Client: My target is the bacterial sulfurtransferase TusA: MRTVDARGLSCPEPVILTKKALEAGESMYQILVDNPTAKENVTRFATHQGYKVSYKEESEDYILTLKK

My starting antibody Fv is: VH: QVQLVQSGAEVKKPGSSVKVSCKASGGTVTLSFASWVRQAPGQGLEYLGWINTSYGITKYNEKFKGRVTITADKSTSTAYMELSSLRSEDTAVYYCARPIFDIRTGSSGHYWGQGTMVTVSS VL: DVVMTQSPLSLPVTLGQPASISCRSSQSLLDSKDYNFLYWFQQRPGQSPRRLIYKASKLDSGVPDRFSGSGSGTDFTLKISRVEAEDVGVYYCMQKLDFSYTFGQGTKLEIK

Backbone model:
């Protein structure tokens, strides 16, 4: 499982980082973001790419799990 | 226990440069981000810039007009801030602040280093 | 850039009494209806800053519940319901909506 830490970034950077990571073609990723817009945008992007997305809140952070 | 440890105090002459380090220690952690903030004696907090270490993206406070360079070494979990062309008004305590994520436990935290005093005097 | 303005800048308080610190931003910090990119920090004498409040109103881990944050958009408030001796220090608001994070001027809380 590959972890992408995009905390501290605002749109569009978290999606850009996620897109680059997904080029590796792995079946499972963990994406860290720290704002609701980034969570929603990464979720929308990953879902469009065929991943099932779940998330967990930990303090201010959203920990997204992407699975195919 | 995760800690951010900064390099020691420095005394510098005007016109020189200083490079402050900020190392994360403790456990199996991911370090995404390092921001740098300074505080002149008796003054408030002033943002310098940040780096995202996963992508190598930096942003700087335009006030410094390229005098600040922020870098990172992923292999040592260390971020650096270099301030060049030092002036007396650059005398301050320099702090790093970093979010930390423990891969094993899924826990996160937001940490500040102990600060590094940089004194610029002739 | 987003300008952050705090008031008061100096706040003497009697032990056990409430304290209130105001922060106003030059732009709305609301990214969606439910979320504000506004943070509060405390700096005790001789120490590094620590975060108290994130997302305008949520307490960070280990922060006593006598602290609370409120507000939305451009106007925000940090409250201490009953001031204790350990609360002495300087309080800063910070915005995180802009890539170039900015702090308020700070509010120095003292026990009179």
């Amino acid at each position: 499982m590959r972890t992408v830490d995009a905390r501290g970034l605002s749109c569009p950077e978290p999606v850009i980082l996620t897109k680059k990571a997904l080029e590796a073609g792995e079946s499972m990723y963990q994406i860290l973001v720290d704002n609701p817009t980034a969570k929603e945008n990464v979720t929308r992007f990953a879902t469009h790419q065929g991943y099932k997305v779940s998330y967990k809140e930990e303090s201010e952070d959203y920990i997204l799990t992407l699975k195919k | 226990q995760v800690q951010l440890v900064q390099s020691g105090a420095e005394v510098k002459k005007p016109g020189s440069s200083v490079k402050v380090s900020c190392k994360a220690s403790g456990g199996t952690v991911t370090l995404s981000f390092a921001s740098w903030v300074r505080q002149a004696p008796g003054q408030g907090l002033e943002y310098l810039g940040w780096i995202n270490t996963s992508y190598g993206i930096t942003k700087y406070n335009e006030k410094f007009k390229g005098r600040v360079t922020i870098t990172a070494d992923k292999s040592t979990s260390t971020a650096y801030m270099e301030l060049s062309s030092l002036r007396s008004e650059d005398t301050a305590v320099y702090y790093c602040a970093r979010p930390i994520f423990d891969i094993r436990t899924g826990s996160s935290g937001h940490y500040w280093g102990q600060g590094t005093m940089v004194t610029v005097s002739s | 850039d987003v300008v952050m303005t705090q008031s008061p800048l100096s706040l003497p308080v009697t032990l056990g009494q409430p304290a209130s610190i105001s922060c106003r931003s030059s732009q709305s910090l609301l990214d969606s209806k439910d979320y504000n990119f506004l943070y509060w920090f405390q700096q005790r004498p001789g120490q590094s800053p620590r975060r108290l409040i994130y997302k305008a109103s949520k307490l960070d881990s280990g922060v006593p519940d006598r602290f609370s944050g409120s507000g939305s958009g451009t106007d925000f408030t940090l409250k201490i319901s009953r001031v204790e001796a350990e609360d002495v220090g300087v309080y800063y608001c910070m915005q995180k909506l802009d890539f170039s994070y900015t702090f308020g001027q700070g509010t120095k809380l003292e026990i009179k």

Where does it sit?

Consultant: The heavy chain covers the target's D5 to L9 stretch, L17 and a strand patch of Q30, L32 and I63. The light chain meets D34 to P36, and both chains reach the acidic stretch from E58 to D61. Numbering is sequential along each chain; antibody residues are marked heavy or light, and the others are the target's. All structures and binding effects here come from calculation, not experiment.

Client: What about heavy S32Y/Y55Q? Heavy S32 hydrogen-bonds to D5, and heavy Y55 rests against L17.

Consultant: Predicted affinity is about the same, so the starting design remains the parent, the one we build on. The new tyrosine touches D5 without the hydrogen bond, glutamine still reaches L17, and light F37 picks up P36. These changes may offset one another.

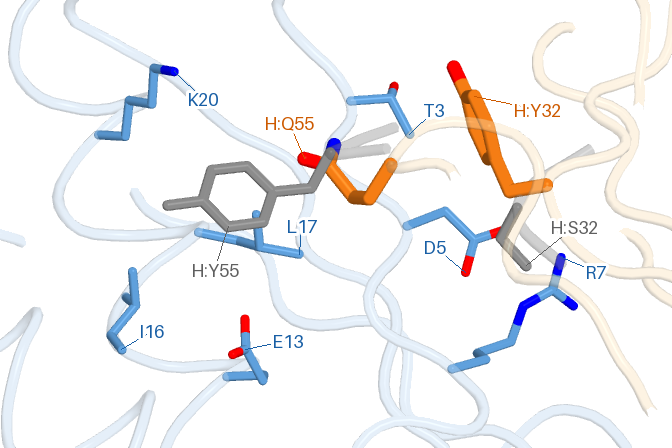
Heavy S32Y/Y55Q near D5 and L17, with old side chains gray, new ones orange and target residues blue. These views use one predicted model apiece and draw its polar contacts as dashes; the text counts only contacts that most of the models share.

Client: And heavy L31V/S107T? The original residues only graze D5 and E58, respectively.

Consultant: The pair is predicted to be tolerated, but isn't kept. Valine remains marginal at D5, while threonine lies closer against E58, apparently adding too little to matter.

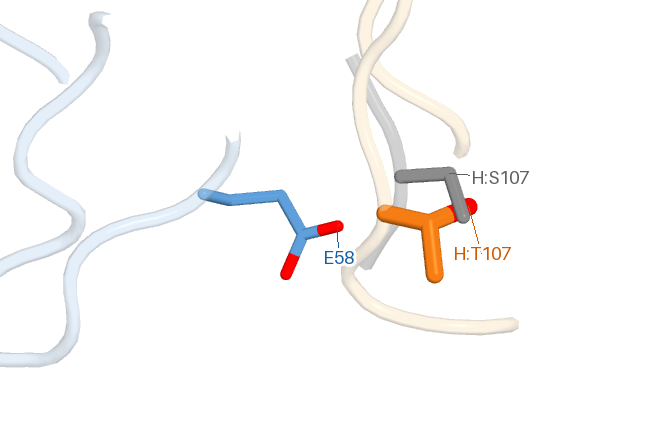
Heavy S107T beside E58.

Client: Take heavy S54R/S108E with light F99I. Heavy S54 bonds to the D5 backbone, heavy S108 touches E58 and bonds to D61, and light F99 contacts S10.

Consultant: This variant scores far below the parent. No reliable pose emerges, so its contacts are unknown. A longer, acidic side chain may fit badly between E58 and D61, though either other edit could contribute.

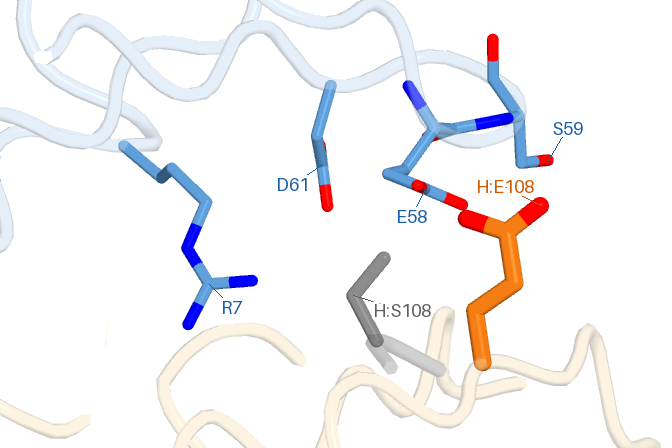
Heavy S108E among R7, E58 and D61.

Client: How about light Y39L/K96R? Light Y39 brushes E60, and light K96 forms a salt bridge with D34.

Consultant: It scores level with the parent, which stays. Arginine bridges both D34 and E60 and bonds to the D34 backbone, while light K55 pairs with E57. Hydrogen bonds to S59 and Y62 disappear, perhaps cancelling those gains.

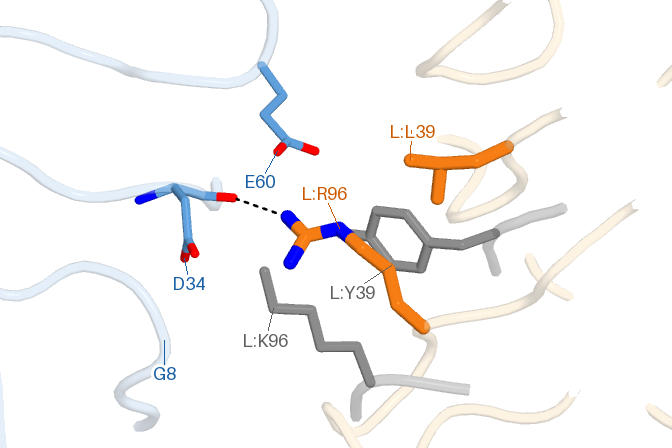
Light Y39L/K96R near D34 and E60.

Client: In light L97Y/F99T, the leucine has no stable contact and the phenylalanine lies against S10. What happens?

Consultant: Predicted binding hardly moves, and neither edit is kept. Tyrosine finds no partner, threonine only skims S10, and light K55 loses its bond to Y62. The ring's contact with S10 seems dispensable.

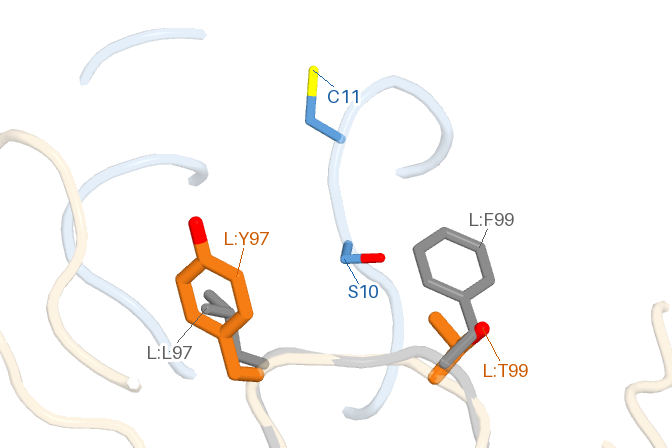
Light L97Y/F99T near S10 and C11.

Client: What of heavy Y55I with light Y35D? These tyrosines touch L17 and P36, respectively.

Consultant: It is a comparable predicted binder, so the parent stands. Isoleucine contacts L9 instead, while aspartate makes no lasting contact. Exchanging one hydrophobic partner for another may soften the loss.

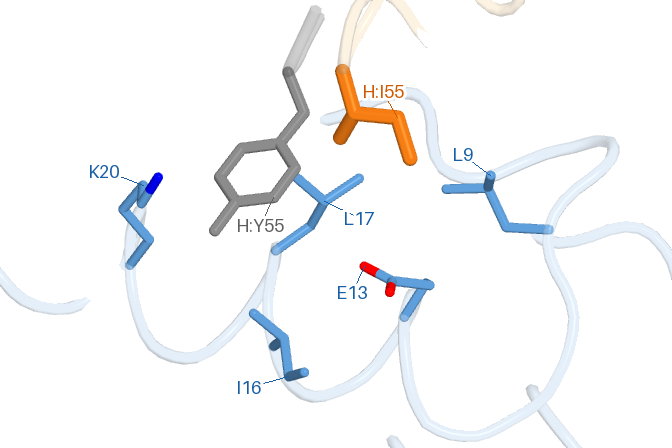
Heavy Y55I near L9 and L17.

Client: And light K33D/F37Y? The lysine has no steady partner, and the phenylalanine leans on N35.

Consultant: These edits are predicted to be neutral and are left behind. Aspartate now touches P36, while tyrosine only brushes N35 and P36, plausibly an even trade.

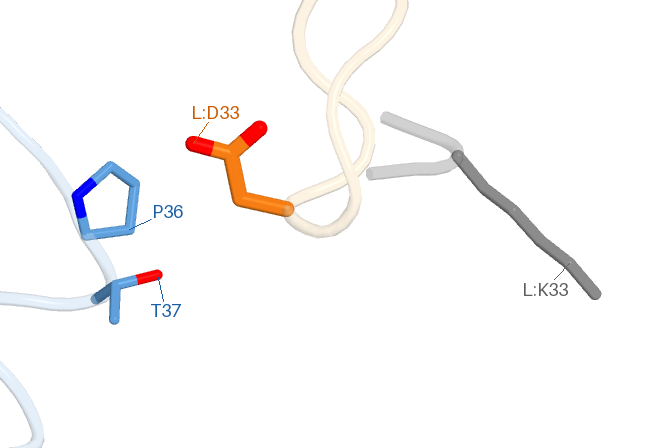
Light K33D near P36 and T37, with the parent overlaid on the new pose.

Client: Consider heavy Y55F/P99N. The tyrosine contacts L17, and the proline contacts R7.

Consultant: Predicted affinity is higher, and this becomes the parent. Phenylalanine keeps L17. Asparagine hydrogen-bonds to E60 and, through its backbone, to R7, although light Y54 loses its bond to S59. A polar residue probably suits these charged neighbors better than proline, but the two edits aren't separated.

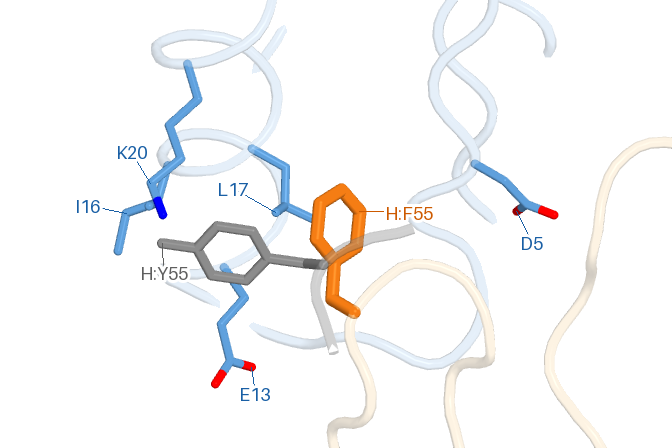
Heavy Y55F near I16 and L17.

Client: What about heavy F55Y with light D31Q? Heavy F55 sits on L17, and light D31 scarcely reaches P36.

Consultant: This is predicted to strengthen binding greatly, and both edits carry forward. The restored tyrosine still touches L17. Glutamine lies against P36 and hydrogen-bonds to both the backbone and side chain of T37. Heavy S108 and light Y35 gain backbone bonds with E58 and D34, though light K33 loses a salt bridge to E40. Glutamine's longer, neutral amide is the likelier cause, since the heavy edit keeps the same partner.

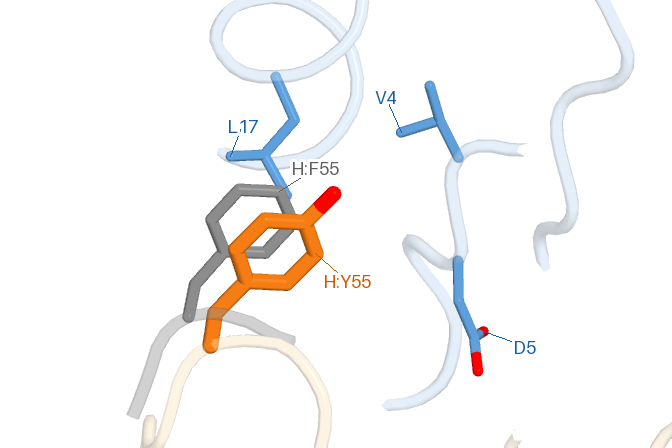
Heavy F55Y near D5 and L17.

Client: And light Y35H/F37N? Light Y35 bonds to the backbone at D34 and E60 and touches P36 and Y62; light F37 covers N35.

Consultant: That is a poorer predicted binder. Histidine keeps P36 and bonds to Y62 but loses the backbone bonds, and asparagine disengages. Light Q31 and light Y39 each lose a hydrogen bond too, suggesting that the larger rings help support this loop's network.

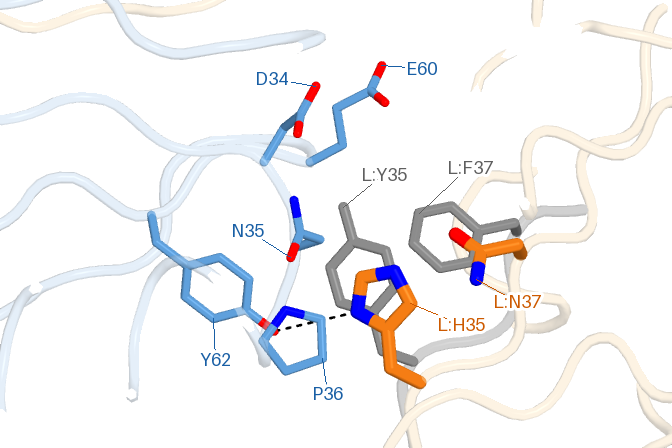
Light Y35H/F37N around N35, P36 and Y62.

Client: Take heavy N99R/G106L with light F99G. Heavy N99 bonds to E60, heavy G106 skirts K56, E58 and I63, and light F99 now touches G8 and D34.

Consultant: Predicted affinity is essentially unchanged, so the parent stays. Arginine forms salt bridges with D34, E60 and D61 but approaches the positive R7. Leucine remains peripheral, glycine gives up the ring's contacts, and some packing elsewhere goes. Repulsion and lost packing may cancel the bridges.

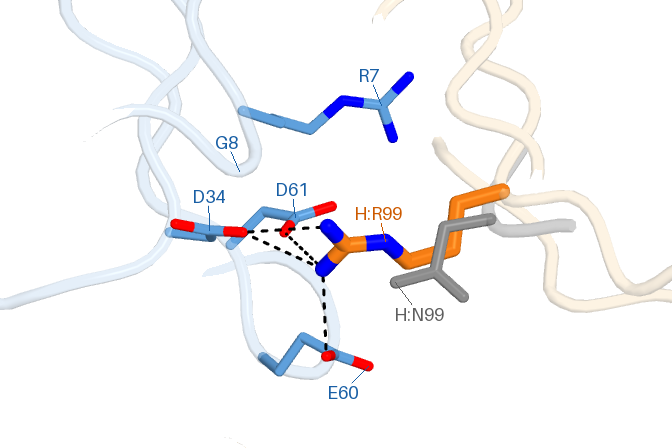
Heavy N99R among R7, D34, E60 and D61.

Client: How about heavy F33L/N99P? The phenylalanine rests on R7 and G8, and the asparagine bonds to E60.

Consultant: The pair is predicted to be severely damaging. Leucine retains both contacts, but proline loses E60 and only grazes R7. Light Q31's bonds to T37 vanish, as does heavy S108's bond to E58. Proline, which cannot donate a hydrogen bond, is the likelier culprit, though leucine may share the blame.

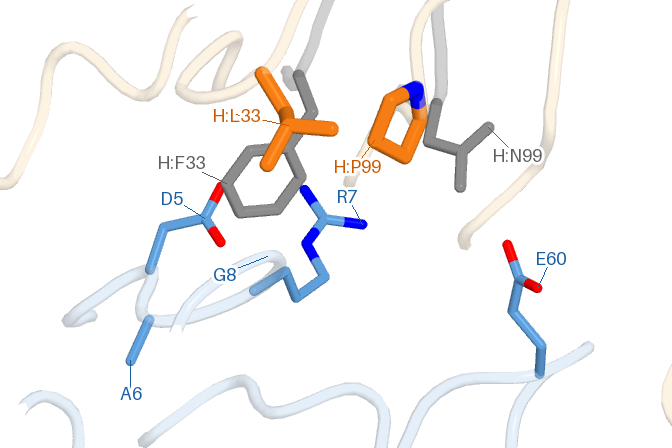
Heavy F33L/N99P near R7, G8 and E60.

Client: And heavy L31F with light S32R? The leucine touches T3 and D5, with a backbone bond to R7; the serine touches P36.

Consultant: It scores alongside the parent and isn't adopted. Phenylalanine reproduces leucine's contacts. Arginine adds a bond to T37 and a salt bridge to E40, while heavy S108 loses its backbone bond to E58. The cost of stripping water from the charges may absorb any gain.

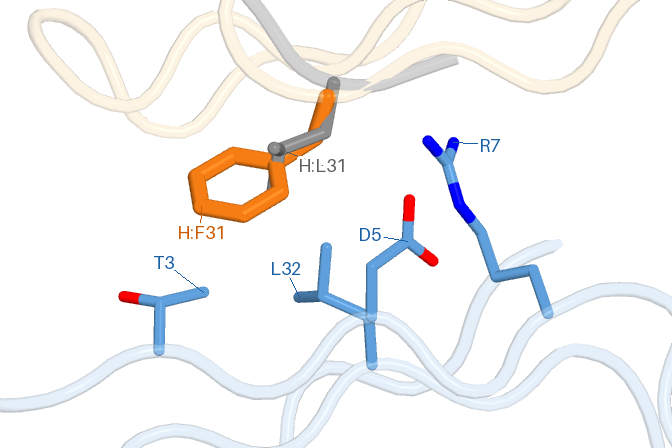
Heavy L31F beside T3, D5 and R7.

Client: What about heavy F33V/T53V with light D98E? Heavy F33 contacts R7 and G8, and the other two have no consistent contact.

Consultant: This variant scores above the parent and replaces it. Heavy V33 keeps only R7, the other new residues still lack steady contacts, and light F99 leaves G8 and D34. The contacts don't explain the gain.

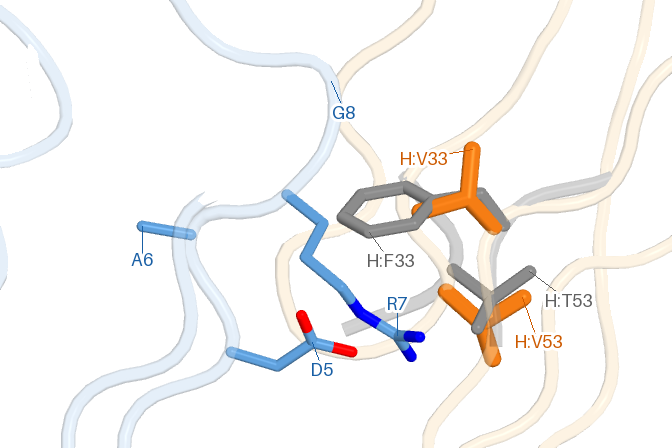
Heavy F33V/T53V near R7 and G8.

Client: Consider heavy S108A with light S32D. Heavy S108 touches E58, bonds to it through the backbone and also bonds to D61; light S32 meets P36.

Consultant: Both are predicted to be tolerated, without displacing the parent. Alanine stays against E58 without either bond, and aspartate keeps P36 despite nearing the negative E40. Smallness may matter more than the hydroxyl at heavy 108.

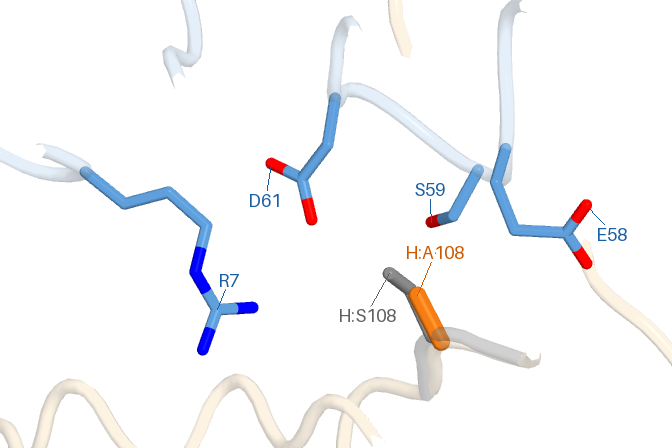
Heavy S108A beside E58 and D61.

Client: And heavy S108R with light Y54R/K55T? The serine holds E58 and D61, the tyrosine lies on S59 and E60, and the lysine pairs with E57.

Consultant: Predicted affinity is much lower. Heavy R108 bridges to D61 but comes close to R7, light R54 bridges to E60, and threonine loses E57. The pose shifts, with heavy F101 losing Q30 and L32, and heavy L31 losing T3. The bulky arginines may gain their salt bridges at the expense of the overall fit.

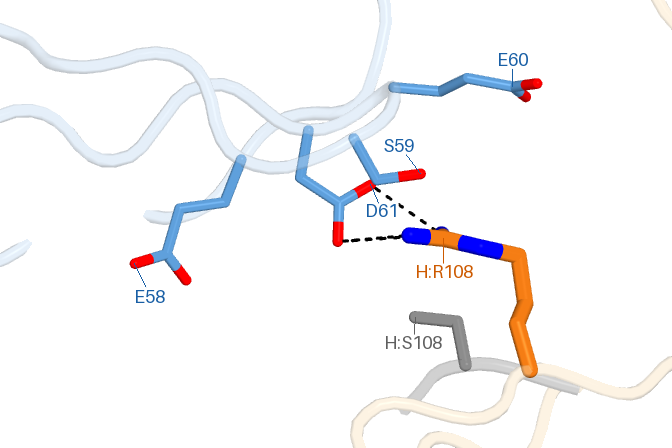
Heavy S108R near E58 and D61, with the parent overlaid on the new pose.

Client: Which design comes out best?

Consultant: The one carrying heavy F33V/T53V/P99N and light D31Q/D98E. It is a far better predicted binder than the start, with a confidently modelled interface: VH: QVQLVQSGAEVKKPGSSVKVSCKASGGTVTLSVASWVRQAPGQGLEYLGWINVSYGITKYNEKFKGRVTITADKSTSTAYMELSSLRSEDTAVYYCARNIFDIRTGSSGHYWGQGTMVTVSS VL: DVVMTQSPLSLPVTLGQPASISCRSSQSLLQSKDYNFLYWFQQRPGQSPRRLIYKASKLDSGVPDRFSGSGSGTDFTLKISRVEAEDVGVYYCMQKLEFSYTFGQGTKLEIK

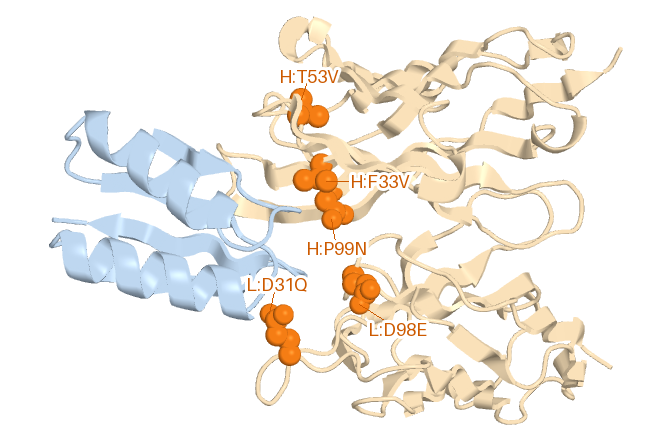
The final complex, with the target pale blue, the binder pale orange and side chains differing from the start as orange spheres.

Client: So what does this target want?

Consultant: The predictions favor neutral hydrogen-bonding side chains: glutamine at light 31 for T37, and asparagine at heavy 99 for E60, where arginine also appears tolerated. They favor keeping light Y35 and light F37 around P36, and a small residue at heavy 108. Heavy V33, heavy V53 and light E98 are favored together, for unclear reasons.

Heavy W50 on G8 and L9, heavy F101 on the strand patch and light R51 at E60 also carry the modelled interface, although no variant tests them. Light K55 and light K96 complement E57 and E60.

Because edits come in groups, individual blame is uncertain. Still, the predictions argue against proline at heavy 99, long charged residues at heavy 108, and shrinking light Y35 and light F37 together. Acidic as the site is, simply adding arginine salt bridges brings no predicted gain.